# A nanobody against an RPAP3-like C-terminal domain

The binder covers a mostly helical surface where aromatic and aliphatic side chains lie among charged ones. The target is the RNA-polymerase II-associated protein 3-like C-terminal domain-containing protein from Peronosporaceae, and the binder is a nanobody. All structures and binding outcomes here come from computation rather than experiment.

Target sequence: MRGDSGQQKRLLGLRADYLRMIDPHNVGTIFKTAIESDVLCEIFHVFRHALLSPVASGTSEGEGDVTFVREFASELTKVPRFNMTVMFLSASEKEDMAWVIEHLRLLKDGDEVETRAVADLKKLYELP

Starting nanobody: EVQLVESGGGLVQAGGSLRLSCVASGITSSSDSMAWYRQPPGNERDWVATIFGSKTYYADSVKGRFTVSRDNAKNTLYLQMNSLEPEDTATYYCWDFDRYIWGQGTLVTVSS

Predicted starting complex, target first:
Amino acid sequence: MRGDSGQQKRLLGLRADYLRMIDPHNVGTIFKTAIESDVLCEIFHVFRHALLSPVASGTSEGEGDVTFVREFASELTKVPRFNMTVMFLSASEKEDMAWVIEHLRLLKDGDEVETRAVADLKKLYELP
Amino acid sequence: EVQLVESGGGLVQAGGSLRLSCVASGITSSSDSMAWYRQPPGNERDWVATIFGSKTYYADSVKGRFTVSRDNAKNTLYLQMNSLEPEDTATYYCWDFDRYIWGQGTLVTVSS
Repeated sequence: MRGDSGQQKRLLGLRADYLRMIDPHNVGTIFKTAIESDVLCEIFHVFRHALLSPVASGTSEGEGDVTFVREFASELTKVPRFNMTVMFLSASEKEDMAWVIEHLRLLKDGDEVETRAVADLKKLYELP
Repeated sequence: EVQLVESGGGLVQAGGSLRLSCVASGITSSSDSMAWYRQPPGNERDWVATIFGSKTYYADSVKGRFTVSRDNAKNTLYLQMNSLEPEDTATYYCWDFDRYIWGQGTLVTVSS
């Protein structure tokens, strides 16, 4: 049964393939001036629904995706004016990033290095 | 509008047990990821336990004593708390990761 959800899933898959082509260490070069709030939110929407949800639900092995998302999320905090972009996000705009950041910890349960890295990210993304 | 309402808190002696419930109200689909947090008096809110799909996760301080579970037909999240210690005294909140909402909280007091 085809509908809007099937097309959304295909588009998310294509966007995930594009994001995976980016070396996280080049994020600062890509966003050398700033990152717009809608772009930041879209990146995290893709992270949640295309990269991490399949791993979390057990439909994907995805350990590379977890590391990729963590590294990418960490590098995003270093782009110019990142703190201002995050400061003006509404609660609804933070849904996907809050989900992503917490699930980085859950998917690596028992990893003390990951737990500390996630705590640092929650602070930088101004998440509870 | 979806609301989360916790219940089951109260006063219990050390070594005792309590079962907390968190009922989601409104017209809702089930969330994949829900959690319990607690806020001890005068302290920050701390993570306790998460359920995601069929997997459960626990803070080190509660492993082996607390069990998170849910009944999707009733839109209810549970926390079974056994071998309670005075350090477990806190207001307990449920959290819906998919909807980014908190419940109102239920107070648990563990006396020695």

Numbering runs sequentially along each chain, without an antibody scheme. Each mutant is made from and compared with the template, the best design so far.

## CDR loops along the target's helices

The first mutant is F52Y/D98E/Y100F. Of the two, template and mutant, the template is the better predicted binder. Its CDR2 residue F52 rests on target A56, W99 and H103. In CDR3, D98 forms a salt bridge to target R48 and a hydrogen bond to target W99, while Y100 lies against target A91, K94, E95, A98 and P128. The mutant has no reliable placement, and no single swap can be blamed.

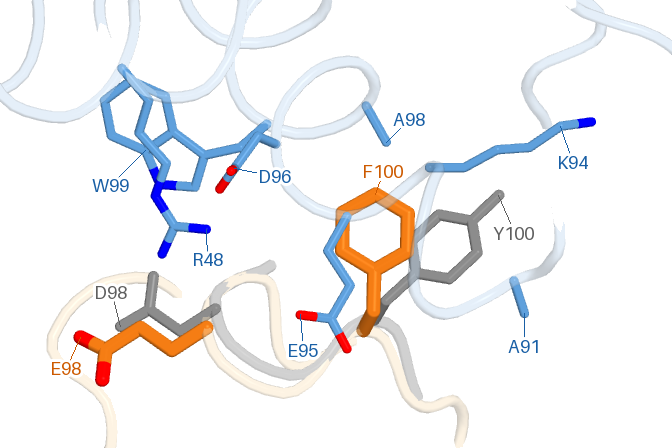
Y100F and D98E overlaid on the template's pose near target R48, E95 and W99, with old side chains gray, new ones orange and target residues blue. Dashes in these pictures mark polar contacts in a single prediction; the text goes by what most predictions agree on, which may be fewer bonds.

With F52Y alone, the nanobody is expected to bind worse, and again its position is uncertain. Tyrosine adds a hydroxyl to the ring, which may be costly to bury against target A56 and W99.

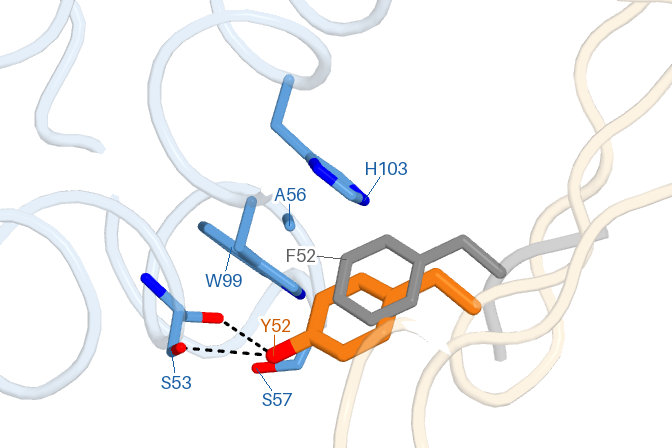
F52Y beside target A56, W99 and H103.

Once S33V is introduced in CDR1, the nanobody becomes a weaker predicted binder. Serine hydrogen-bonds to target H103. Valine's side chain cannot, which may explain why the mutant has no dependable pose.

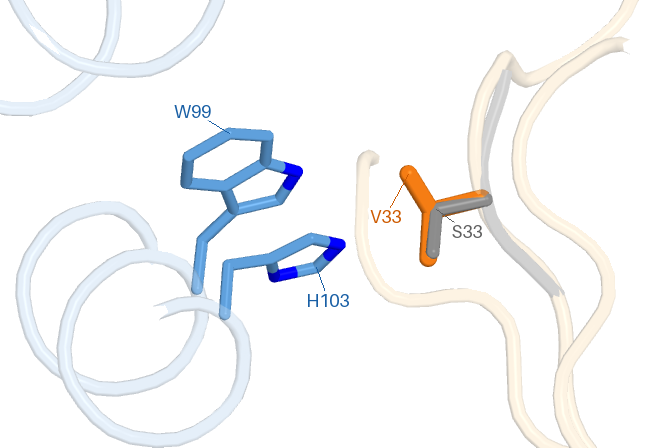
S33V overlaid on the template's pose near target W99 and H103.

Next comes T50V/D98N/Y100R, and predicted affinity worsens. The swaps remove a hydroxyl from CDR2's T50, which touches target L106, neutralize the partner of target R48, and replace a ring with a flexible cation. Any could contribute, and no clear binding mode emerges.

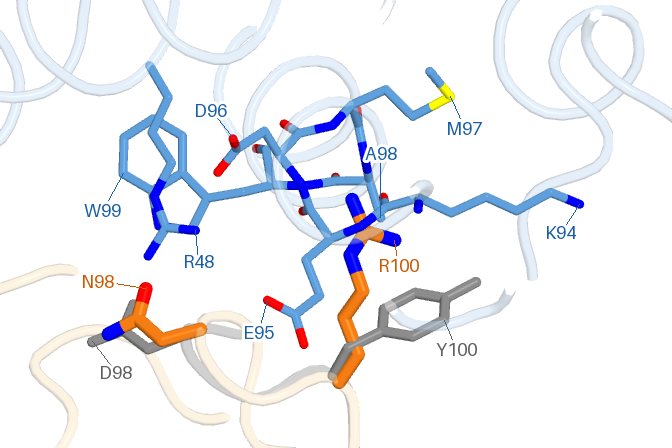
Y100R and D98N overlaid on the template's pose near target R48, E95 and W99.

F52W/S54G/Y100F seems to enhance modelled affinity greatly, and becomes the template. W52 keeps phenylalanine's contacts and also reaches target L107, suggesting that the larger ring fills more nonpolar surface. F100 sits on target E95 and W99, a narrower footprint than tyrosine's. Binder position 54 has no steady contact before or after, and binder K63 gains a salt bridge to target D109. This mutant alone cannot apportion the credit.

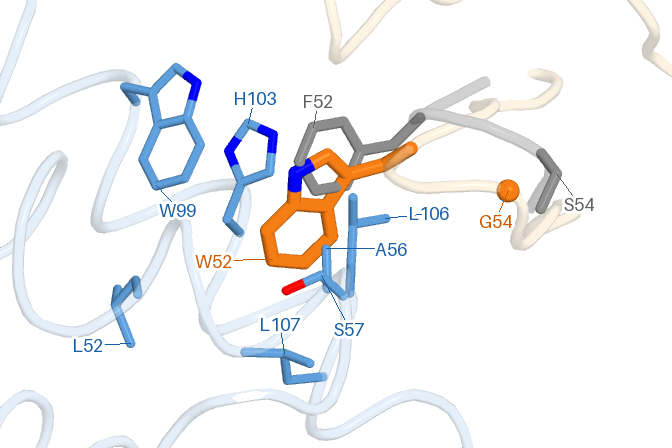
F52W and S54G with target A56, W99, H103 and L107.

## The surface around target W99 and L106

Between the new template and T50Y, the template is predicted to bind far better. Threonine fits against target L106, which also supports framework W47 of the binder. A tyrosine may crowd this spot, and the mutant cannot be placed with confidence.

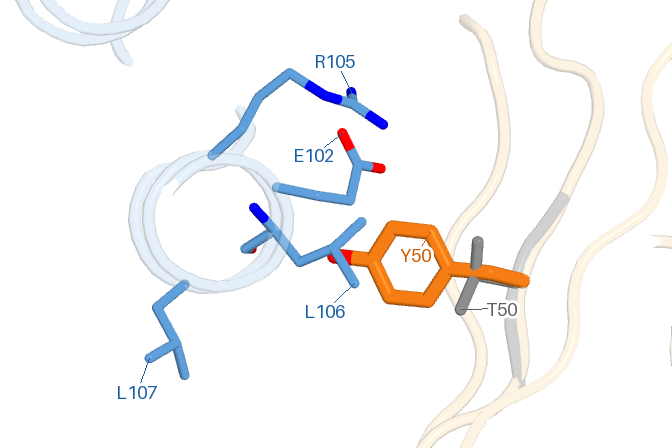
T50Y overlaid on the template's pose near target R105 and L106.

With the reversion F100Y in place, the nanobody is expected to bind much worse. The ring leaves target W99 and lies on target A91, E95 and A98. Binder W52 gains contact with target L106 and binder D98 hydrogen-bonds to target W99, without compensating. This isolates a benefit of F100, plausibly its aromatic packing on W99.

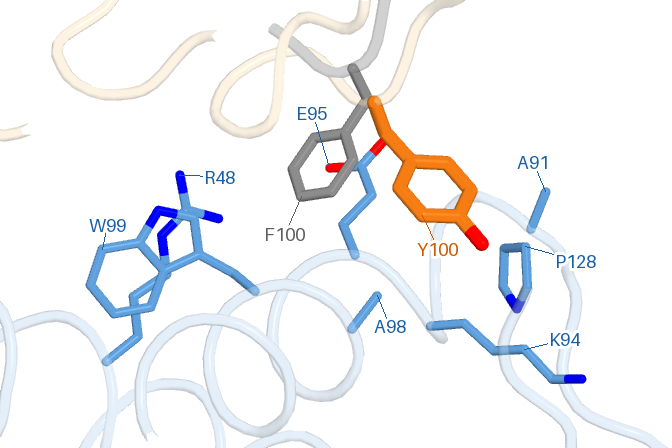
F100Y among target A91, E95, A98 and W99.

F100H makes the nanobody a much weaker predicted binder, with no trustworthy pose. Histidine is aromatic, but smaller and more polar, so it probably replaces phenylalanine poorly against target W99.

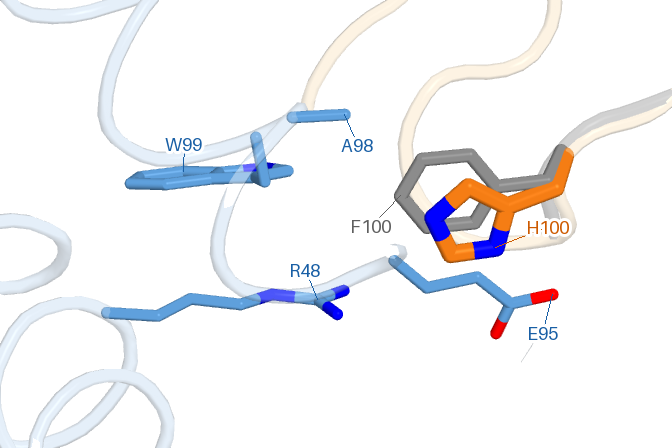
F100H overlaid on the template's pose near target E95 and W99.

For W52Y, predicted affinity drops sharply and the binding mode is unresolved. Tryptophan spans target A56, W99, H103 and L107. Tyrosine offers less ring surface and a hydroxyl, and has now fared worse than both phenylalanine and tryptophan here.

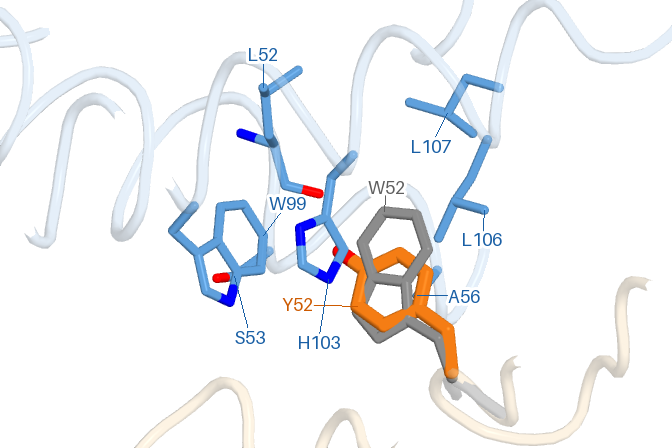
W52Y overlaid on the template's pose near target A56, W99, H103 and L107.

Y57W, in CDR2, appears to raise modelled affinity and is carried into the template. The tyrosine by now touches only target L106. Tryptophan lies against both target L106 and D109 and hydrogen-bonds to the L106 backbone, presumably through its ring NH. These gains seem to outweigh the loss of binder K63's salt bridge to D109.

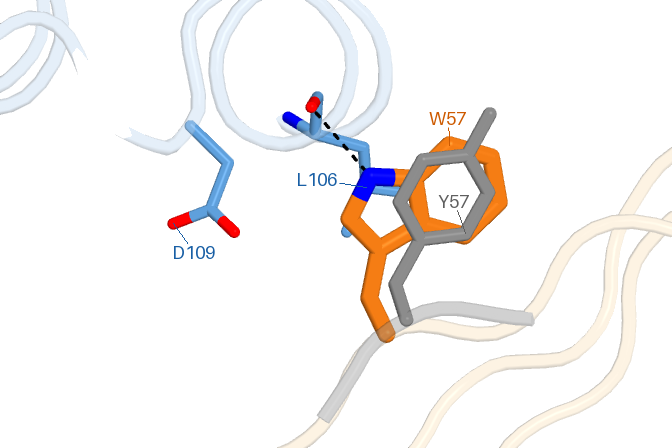
Y57W beside target L106 and D109.

Set against T50V, the template is by far the better predicted binder, and the mutant's placement is uncertain. Valine matches threonine's size and should suit target L106, so the contacts do not explain this. The hydroxyl may help shape the binder itself.

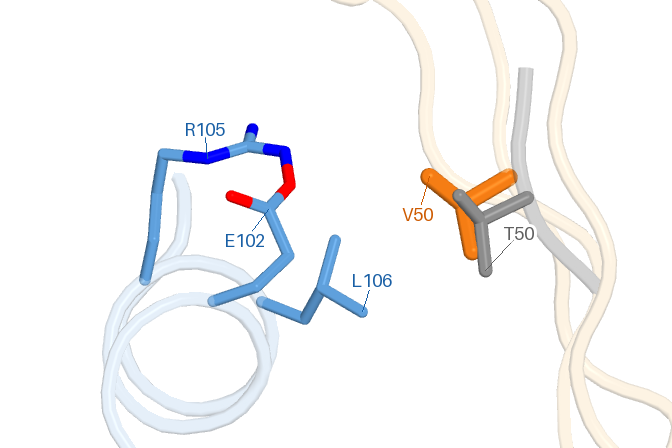
T50V near target E102, R105 and L106.

With W52Y/W57F/F100I, the nanobody is expected to bind much worse, and no convincing pose appears. Both CDR2 rings shrink, F57 cannot hydrogen-bond to the target L106 backbone through its side chain, and I100 offers target W99 no ring. W52Y was already costly alone, so the other swaps cannot be judged separately.

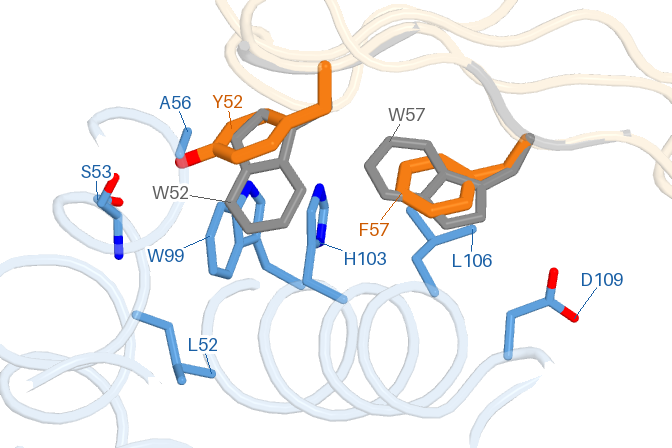
W52Y and W57F overlaid on the template's pose near target W99, H103, L106 and D109.

## Target H103 and the flanks of the site

Once S33G is made, the nanobody becomes a far weaker predicted binder with no secure placement. Serine both touches and hydrogen-bonds to target H103, and glycine removes that side chain. Since larger valine also lost ground, the hydroxyl is plausibly what matters.

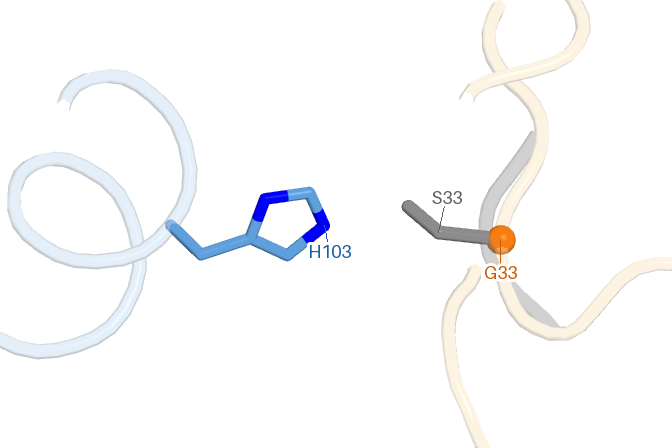
S33G overlaid on the template's pose beside target H103.

Next is W52Y/W57Y/F100Y, and predicted affinity falls steeply. The template's contacts with target W99, L106 and L107 give way to an uncertain pose. This agrees with the single swaps, where tyrosine ranked below the current residue at each position.

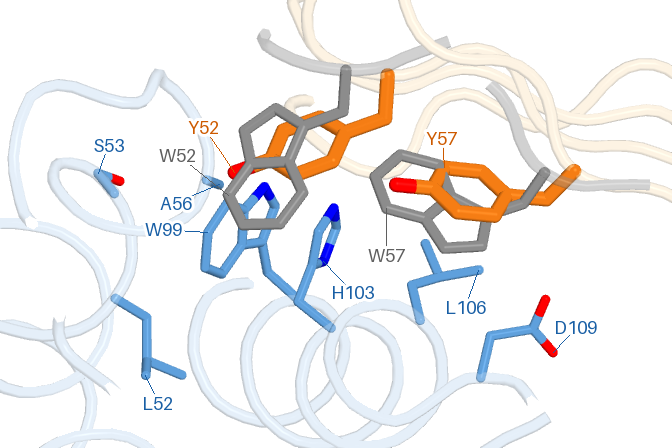
W52Y and W57Y near target A56, W99, H103 and L106.

G53Y, in CDR2, seems to diminish modelled affinity greatly. Glycine only grazes target A56, whereas tyrosine packs against target A56 and S57. Added contact does not explain a loss, but the loop may need glycine's backbone freedom.

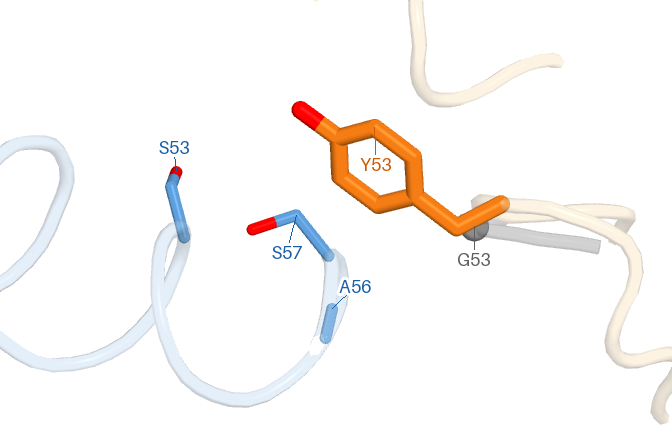
G53Y beside target S53, A56 and S57.

Between the template and F100N, the prediction strongly favors the template. Asparagine touches and hydrogen-bonds to target E95 but gives up target W99, while binder W52 picks up target L52. As with F100Y, leaving W99 accompanies a loss, so a polar bond seems a poor trade for that packing.

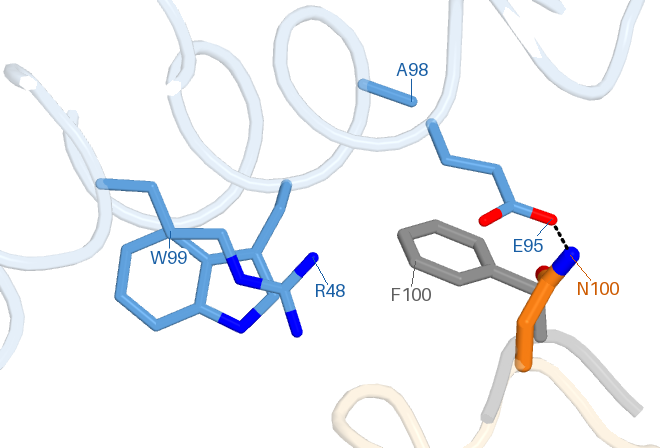
F100N near target E95, A98 and W99.

With T50S/F97W/D98E, the nanobody is expected to bind much worse. S50 still touches target L106. In CDR3, W97 keeps phenylalanine's contacts with target E102 and H103, adds target A98 and W99, and hydrogen-bonds through its backbone to target R48. Binder D98 only brushes R48 and W99, and E98 only R48. The pose shifts and binder F100 loses target W99, perhaps displaced by the larger ring, though the swaps are not separated.

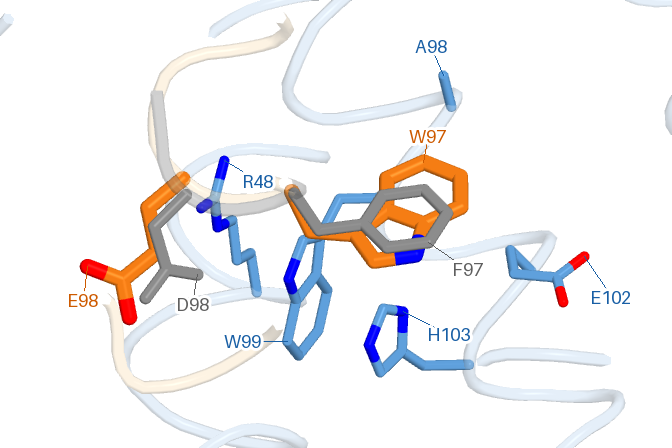
F97W and D98E among target R48, A98, W99, E102 and H103.

## The whole interface

The best design carries F52W/S54G/Y57W/Y100F. It is predicted to bind far better than the start, with moderate confidence in the modelled interface.

Final nanobody: EVQLVESGGGLVQAGGSLRLSCVASGITSSSDSMAWYRQPPGNERDWVATIWGGKTWYADSVKGRFTVSRDNAKNTLYLQMNSLEPEDTATYYCWDFDRFIWGQGTLVTVSS

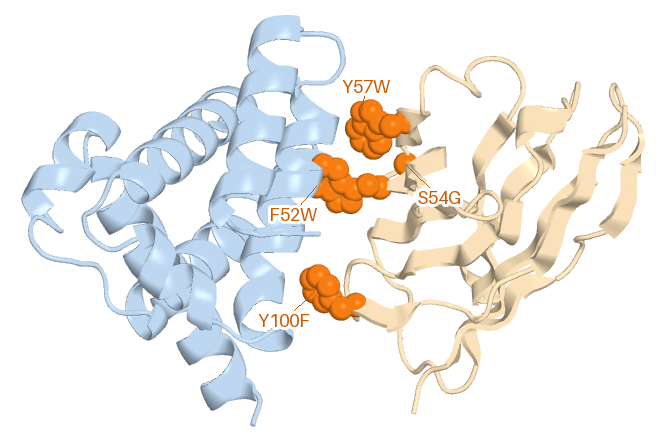
The final complex, with the target pale blue, the binder pale orange and side chains that differ from the start as orange spheres.

The predictions favor a binder that covers target W99, H103 and L106 with aromatic rings and a few well-placed hydrogen bonds. On the binder, that means tryptophan at 52 across target A56, W99, H103 and L107, tryptophan at 57 reaching the target L106 backbone, and phenylalanine at 100 on target E95 and W99. Small hydroxyl-bearing residues complete the fit, with S33 bonding to target H103 and T50 touching target L106. Binder W47 covers target R105 and L106, and binder F97 covers target E102 and H103, though neither is tested alone.

The predictions disfavor tyrosine at binder positions 50, 52 and 53, more polar side chains at 100, and removing the hydroxyl at 33 or 50. Extra contacts are no guarantee of a better prediction, particularly when they come at the expense of F100's packing on target W99.